The target was an ASCH domain-containing protein from Oenococcus sicerae.

Target sequence: MQEKIIEQFWQRAKKAAEIVSDAGYQSCFAFGDDDILADELGQLVASGVKTATASGYESYAIQHEPLPATGGFDIVLGSQRPLAVISNELVSVVKFADVDAQQAYLEGEGDRSLAYWRQVHEAFFKEDFKADGLTFSYDSDIVLERFRLVYAEGHR

Starting minibinder: MKLLPARNQVRMIIKLSEKIIERSKEIGDKESEEEAKKRLEELEKLQKKLIETPDKEEIAKEAEKLREEVREILKKVAEKMGVSEEEVAR

Predicted structure:
Amino acid sequence: MQEKIIEQFWQRAKKAAEIVSDAGYQSCFAFGDDDILADELGQLVASGVKTATASGYESYAIQHEPLPATGGFDIVLGSQRPLAVISNELVSVVKFADVDAQQAYLEGEGDRSLAYWRQVHEAFFKEDFKADGLTFSYDSDIVLERFRLVYAEGHR
Amino acid sequence: MKLLPARNQVRMIIKLSEKIIERSKEIGDKESEEEAKKRLEELEKLQKKLIETPDKEEIAKEAEKLREEVREILKKVAEKMGVSEEEVAR
Repeated sequence: MQEKIIEQFWQRAKKAAEIVSDAGYQSCFAFGDDDILADELGQLVASGVKTATASGYESYAIQHEPLPATGGFDIVLGSQRPLAVISNELVSVVKFADVDAQQAYLEGEGDRSLAYWRQVHEAFFKEDFKADGLTFSYDSDIVLERFRLVYAEGHR
Repeated sequence: MKLLPARNQVRMIIKLSEKIIERSKEIGDKESEEEAKKRLEELEKLQKKLIETPDKEEIAKEAEKLREEVREILKKVAEKMGVSEEEVAR
């Protein structure tokens, strides 16, 4: 996605949400791992249904990325365009086995059940951890983010 | 379900390339199949760079170039199948 499109979206978001004009965003990403998931999960964020996400903890050091933090802004991308700006209100680290039904519900995927969440995230993290040279297990450390919607351009 | 930002960018293009390969095989489009396999090979090398270097700007530039190339292959396959690009990627 072209930098100009992302930058123009960010300027619109700052104006609409009354964020100071010289503020930057901390990260810019799509949810999921393909165009279909990016659009589906991004629309859930833009409609206010999805207010949480999960990522692999060890991956941050391995991939040279800072851990997510509260108090900043992130841009959520769809497959073709930016959809939303979010801001983390809570960041925690738990074992995969300890992710609870509230987290699964807030992530907004499928029927929003813990059983569904475990099924899809088990597959997701097995692939992601392998790419880092790690082996996923139910004892793996997971970063949980809970966030609020700051600005959206997707249709509800 | 969140991949870290740079991996997310690369992984999404990998998944699209794999789908194009699958569709190209289904319709017997060997040229598109081989073009997508070549891009997939380049993307897999780029994914390894995520661990080897902290230089995310270079990785992002390479990923965007590969994305544009993969989307041109997607357009060709969609035209041959008589469907939308979105339908090819399903």

All structures and binding effects described here came from computation rather than experiment.

The first variant combined K2H and L3V in the binder's N-terminal loop and ranked far lower than the starting design. K2 had lain against target F29, F31, T53 and S55, with a backbone hydrogen bond to A54 and a salt bridge to E145. Histidine kept only F29, S55 and a hydrogen bond to E145. Valine lost leucine's contacts with target D33, F124 and D128, so either mutation could have been responsible.

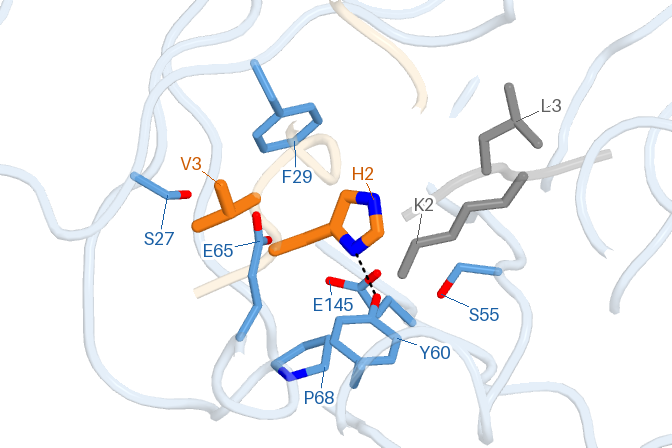
K2H and L3V near target F29, S55 and E145, with the old binder overlaid on the new pose, old side chains gray, new ones orange and target residues blue. Each close-up shows one of several predicted models, with close polar atoms joined by dashes; the text counts only contacts that most of the models share.

With K2M alone, computed binding went down sharply. Methionine preserved lysine's packing and backbone hydrogen bond but could not form the salt bridge to target E145. This suggested that the site needed a positive charge as well as a long side chain.

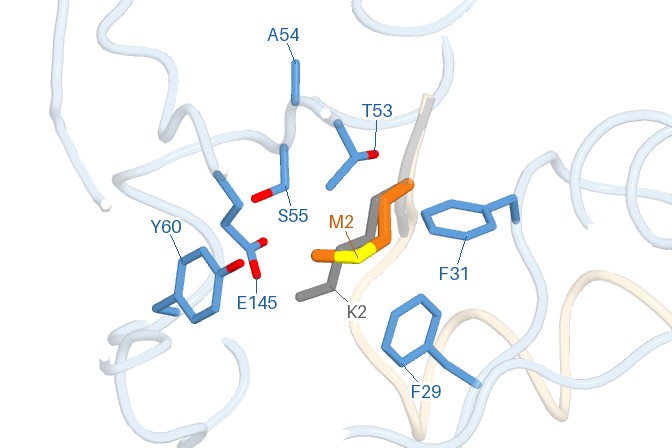
K2M with target F29, F31, T53 and E145.

A6R, in the binder's first helix, and K56Y, in its third, were together predicted to diminish binding greatly. Position 6 only grazed target E65 before and after. Tyrosine kept the hydrogen bond to the backbone of target Q63 but lost contact with E65, an acid that probably suited lysine better. The two effects could not be separated.

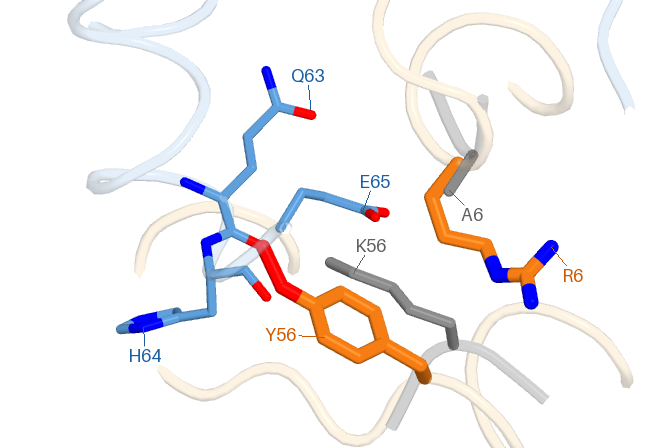
K56Y and A6R beside target Q63, H64 and E65.

Pairing K2I with R90K had a strongly negative predicted effect. The branched, neutral isoleucine gave up target F31, T53 and the E145 salt bridge. The binder's terminal R90 had merely brushed target I36, which made position 2 the likelier cause.

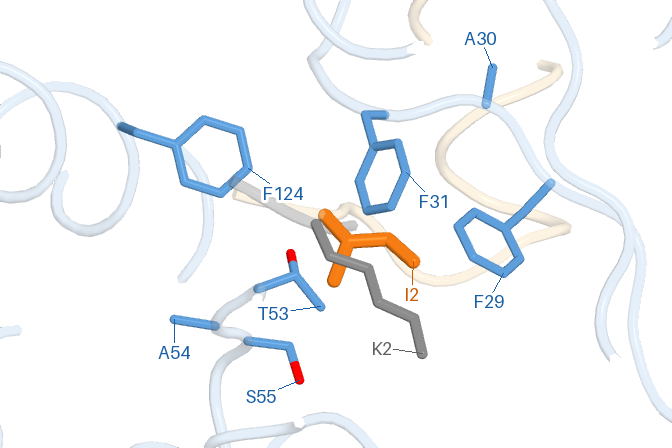
K2I among target F29, F31, T53 and S55.

The variant carrying L3F and R67F ranked much lower. Phenylalanine 3 retained leucine's contacts and added target G32, but neighboring binder M1 lost contacts with target E107 and E109. In the third helix, F67 could not replace arginine's hydrogen bond to the backbone of target S79. Either crowding in the loop or that missing bond may have mattered.

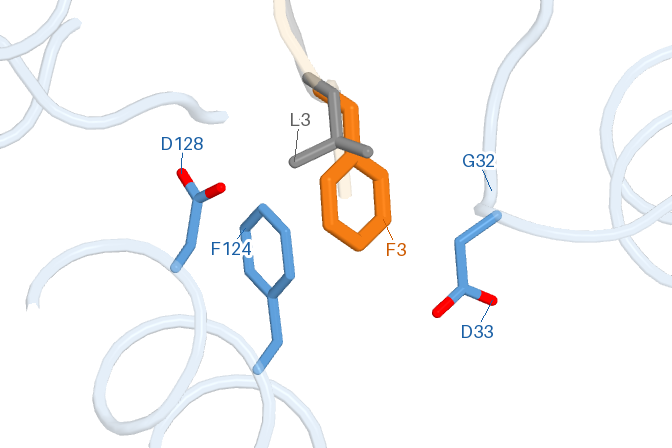
L3F with target G32, D33, F124 and D128.

L50V, in the binder's second helix, was predicted to boost binding. Leucine had skimmed target I62, Q63 and H64, whereas valine settled against Q63, and binder P5 gained contact with target E65. The shorter side chain may have allowed a closer fit, although binder M1 and R11 lost some contacts. This became the working design.

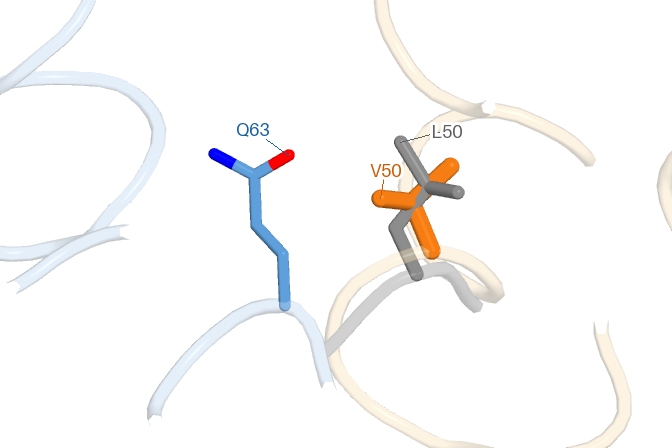
L50V next to target Q63.

Computed binding went down steeply when K2L and R90F were added. Like methionine, leucine maintained the packing at position 2 without the salt bridge to target E145. F90 gained contact with target I36, but any benefit was apparently outweighed.

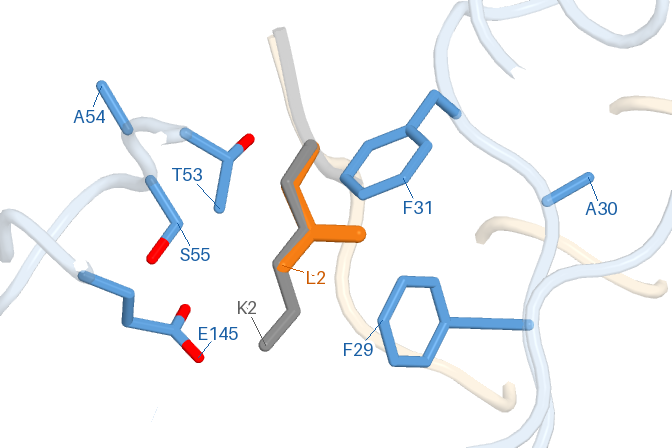
K2L with target F29, F31, T53 and E145.

R7A, in the first helix, ranked about level with the working design and was not kept. Alanine removed salt bridges to target D128 and D132 and hydrogen bonds to the backbone of D128 and A131. Those bonds may have been worth little, perhaps because water competed for them, or new contacts from binder M12, I51 and R67 may have compensated.

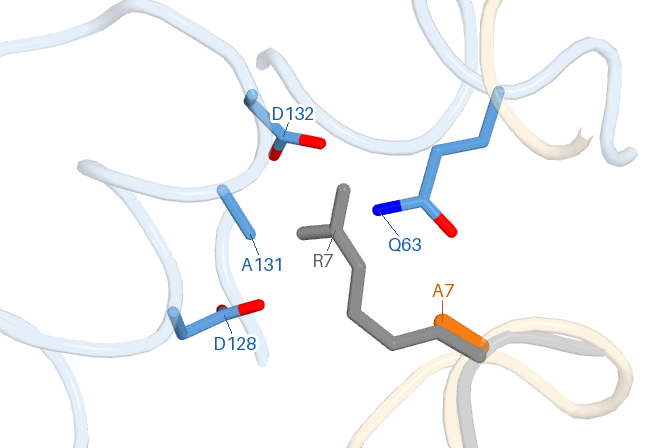
R7A near target Q63, D128, A131 and D132.

The predicted effect of L4F was strongly negative. The ring met the same target residues as leucine: S59, Y60, Q63 and E65. However, binder M1 lost a hydrogen bond to target E109, K2 lost target F31, and L3 lost target D128. Despite some gains elsewhere, the extra bulk seemed to unsettle the loop.

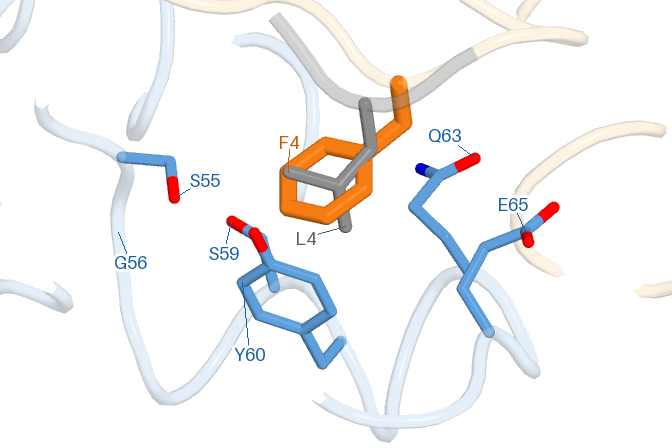
L4F against target S59, Y60, Q63 and E65.

R7Y with R11I left computed binding essentially unchanged, and neither was retained. Tyrosine still rested on target Q63 and A131 but lacked arginine's polar bonds. Isoleucine traded a salt bridge to target E127 for contact with D33. Charge on this stretch of the first helix again appeared dispensable.

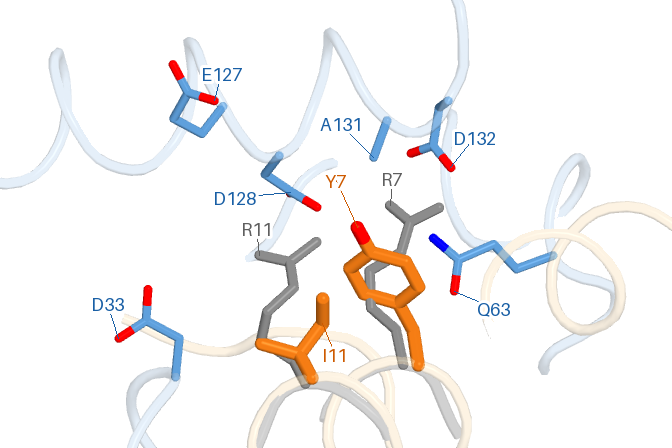
R7Y and R11I near target D33, Q63, E127 and A131.

L16I ranked lower than the working design. Both side chains made only glancing contact with target D35, and binder E64 lost contact with the target's M1, which explained little. Isoleucine's branching near the backbone may have suited the first helix less well.

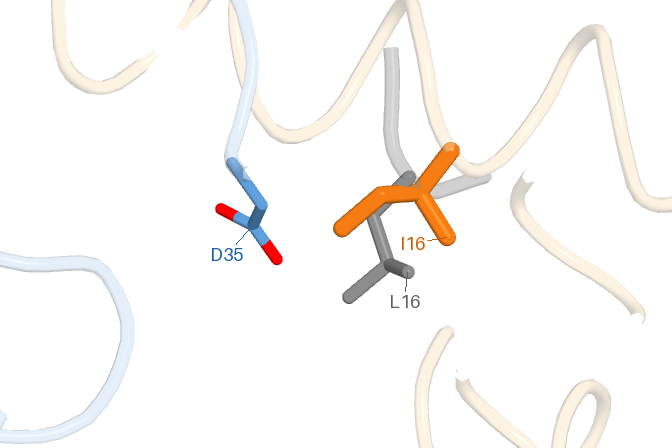
L16I near target D35.

Together, R39Y and A89K were predicted to boost binding. Binder position 39, in the second helix, had no lasting target contact in either form. In the fourth helix, K89 reached target D35 and formed a salt bridge that alanine could not. That plausibly explained the gain, though it was not tested alone, and binder E86 now sat near the like-charged target D39. Both mutations joined the working design.

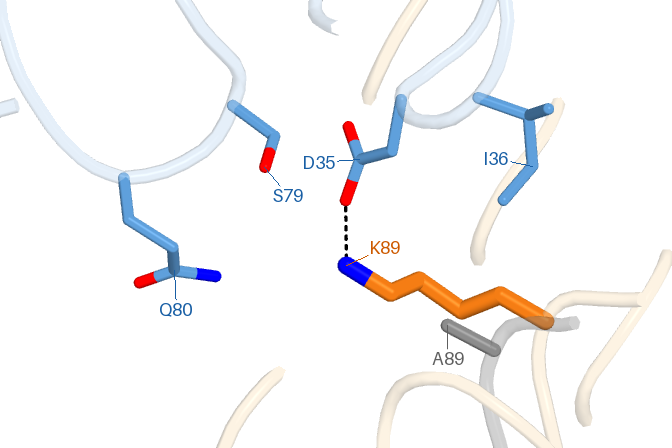
A89K with target D35 and I36.

K2S combined with A6R sent computed binding far down. Serine hydrogen-bonded to target T53 but, being short and neutral, lost F29, S55 and the E145 salt bridge. R6 also lacked the backbone hydrogen bond that A6 had by then formed with target E65. The result fitted a need for lysine at position 2, although A6R may have contributed.

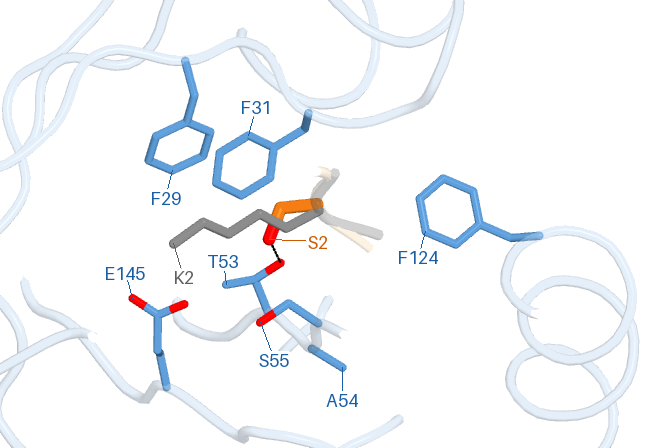
K2S with target F31, T53, A54 and E145.

M12R and K56S had a large negative predicted effect. In the first helix, arginine gained a salt bridge to target D35 but lost methionine's contacts with D33 and A38. Serine 56 lost the hydrogen bond to target Q63 and the packing against H64 and E65. Either loss could have outweighed the new charge pair.

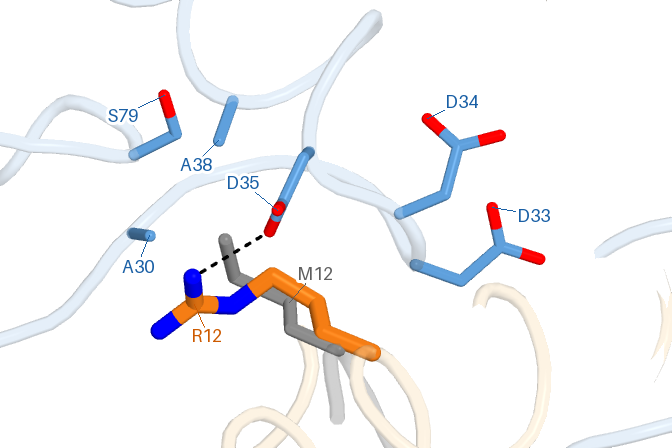
M12R near target A30, D33, D34, D35 and A38.

K15M plus I51L made no appreciable difference to the ranking and was set aside. Methionine 15, in the first helix, dropped salt bridges to target D33 and E127 but stayed against D34. Leucine 51, in the second, kept target I62 and the backbone bond to H64 while adding Q63. The changes may have been minor or may have cancelled out.

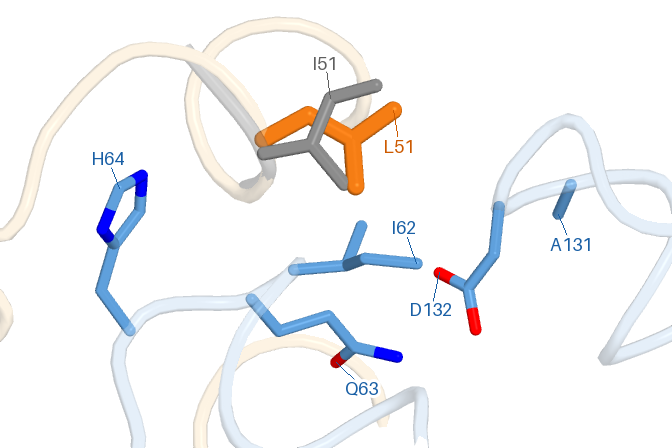
I51L beside target I62, Q63 and H64.

For E52Q, the predicted effect was neutral, and the working design stayed as it was. This second-helix position hardly reached target H64 with either side chain, so its charge probably mattered little.

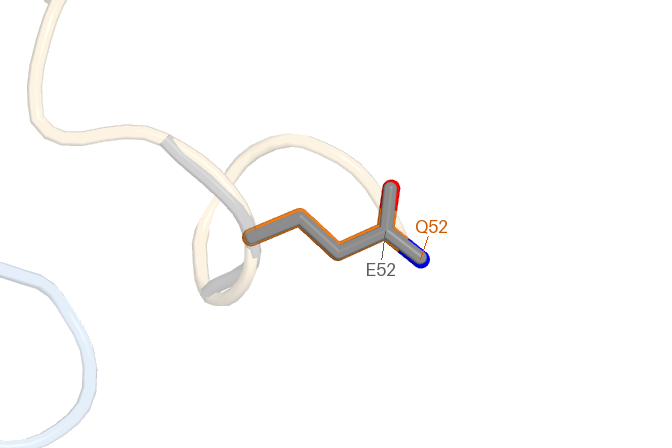
E52Q, with no target residue close enough to be drawn.

The variant with M1L and L4P ranked higher and became the working design. Leucine 1 kept contact with target E109, V120, H121 and F124 and reached the hydrophobic L37 and L41, while backbone bonds to T53 and E107 were lost. Proline preserved leucine's contacts with target S59, Y60, Q63 and E65 and may have stiffened the loop. Binder K2 also gained packing against target E145. A better-filled pocket, a firmer loop or both could have explained the gain.

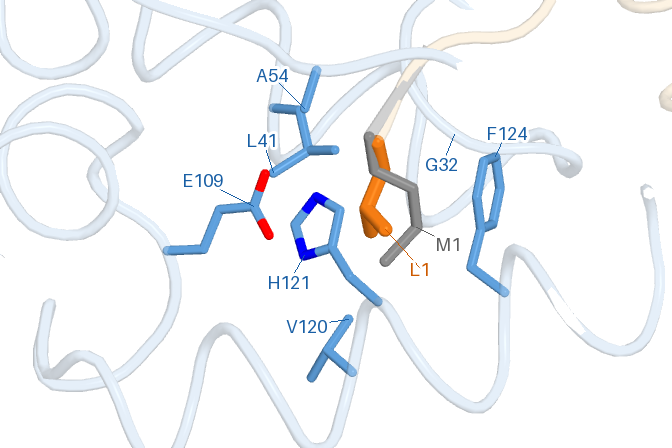
M1L among target L41, E109, V120, H121 and F124.

The best design overall carried M1L, L4P, R39Y, L50V and A89K. It ranked far higher than the start, and its interface was predicted with confidence.

Final sequence: LKLPPARNQVRMIIKLSEKIIERSKEIGDKESEEEAKKYLEELEKLQKKVIETPDKEEIAKEAEKLREEVREILKKVAEKMGVSEEEVKR

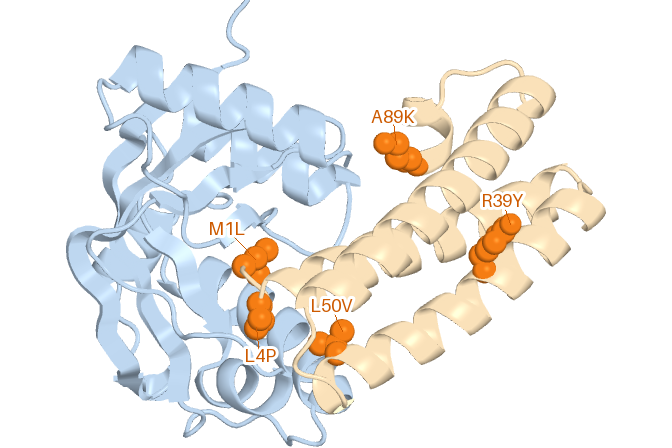
The whole final complex, with the target pale blue, the binder pale orange and side chains that differ from the start as orange spheres.

Overall, the predictions favored a binder anchored by its N-terminal loop. Lysine at position 2 was the clearest preference, spanning target F29 and F31 to pair with E145; every variant replacing it ranked far lower. Around it, the best design placed leucine 1 in the hydrophobic pocket by target L37, L41 and F124, leucine 3 against F124 and D128, and compact proline 4 against Y60. Further out, the predictions favored valine 50 against target Q63 and, less certainly, lysine 89 by D35, methionine 12 over A30 and D33, and lysine 56 beside E65.

Salt bridges from binder positions 7, 11 and 15 appeared optional. The changes to avoid were loss of the charge at position 2, phenylalanine at 4 and isoleucine at 16. Valine or phenylalanine at 3 and arginine at 6 were also suspect, though they were only tried alongside other mutations.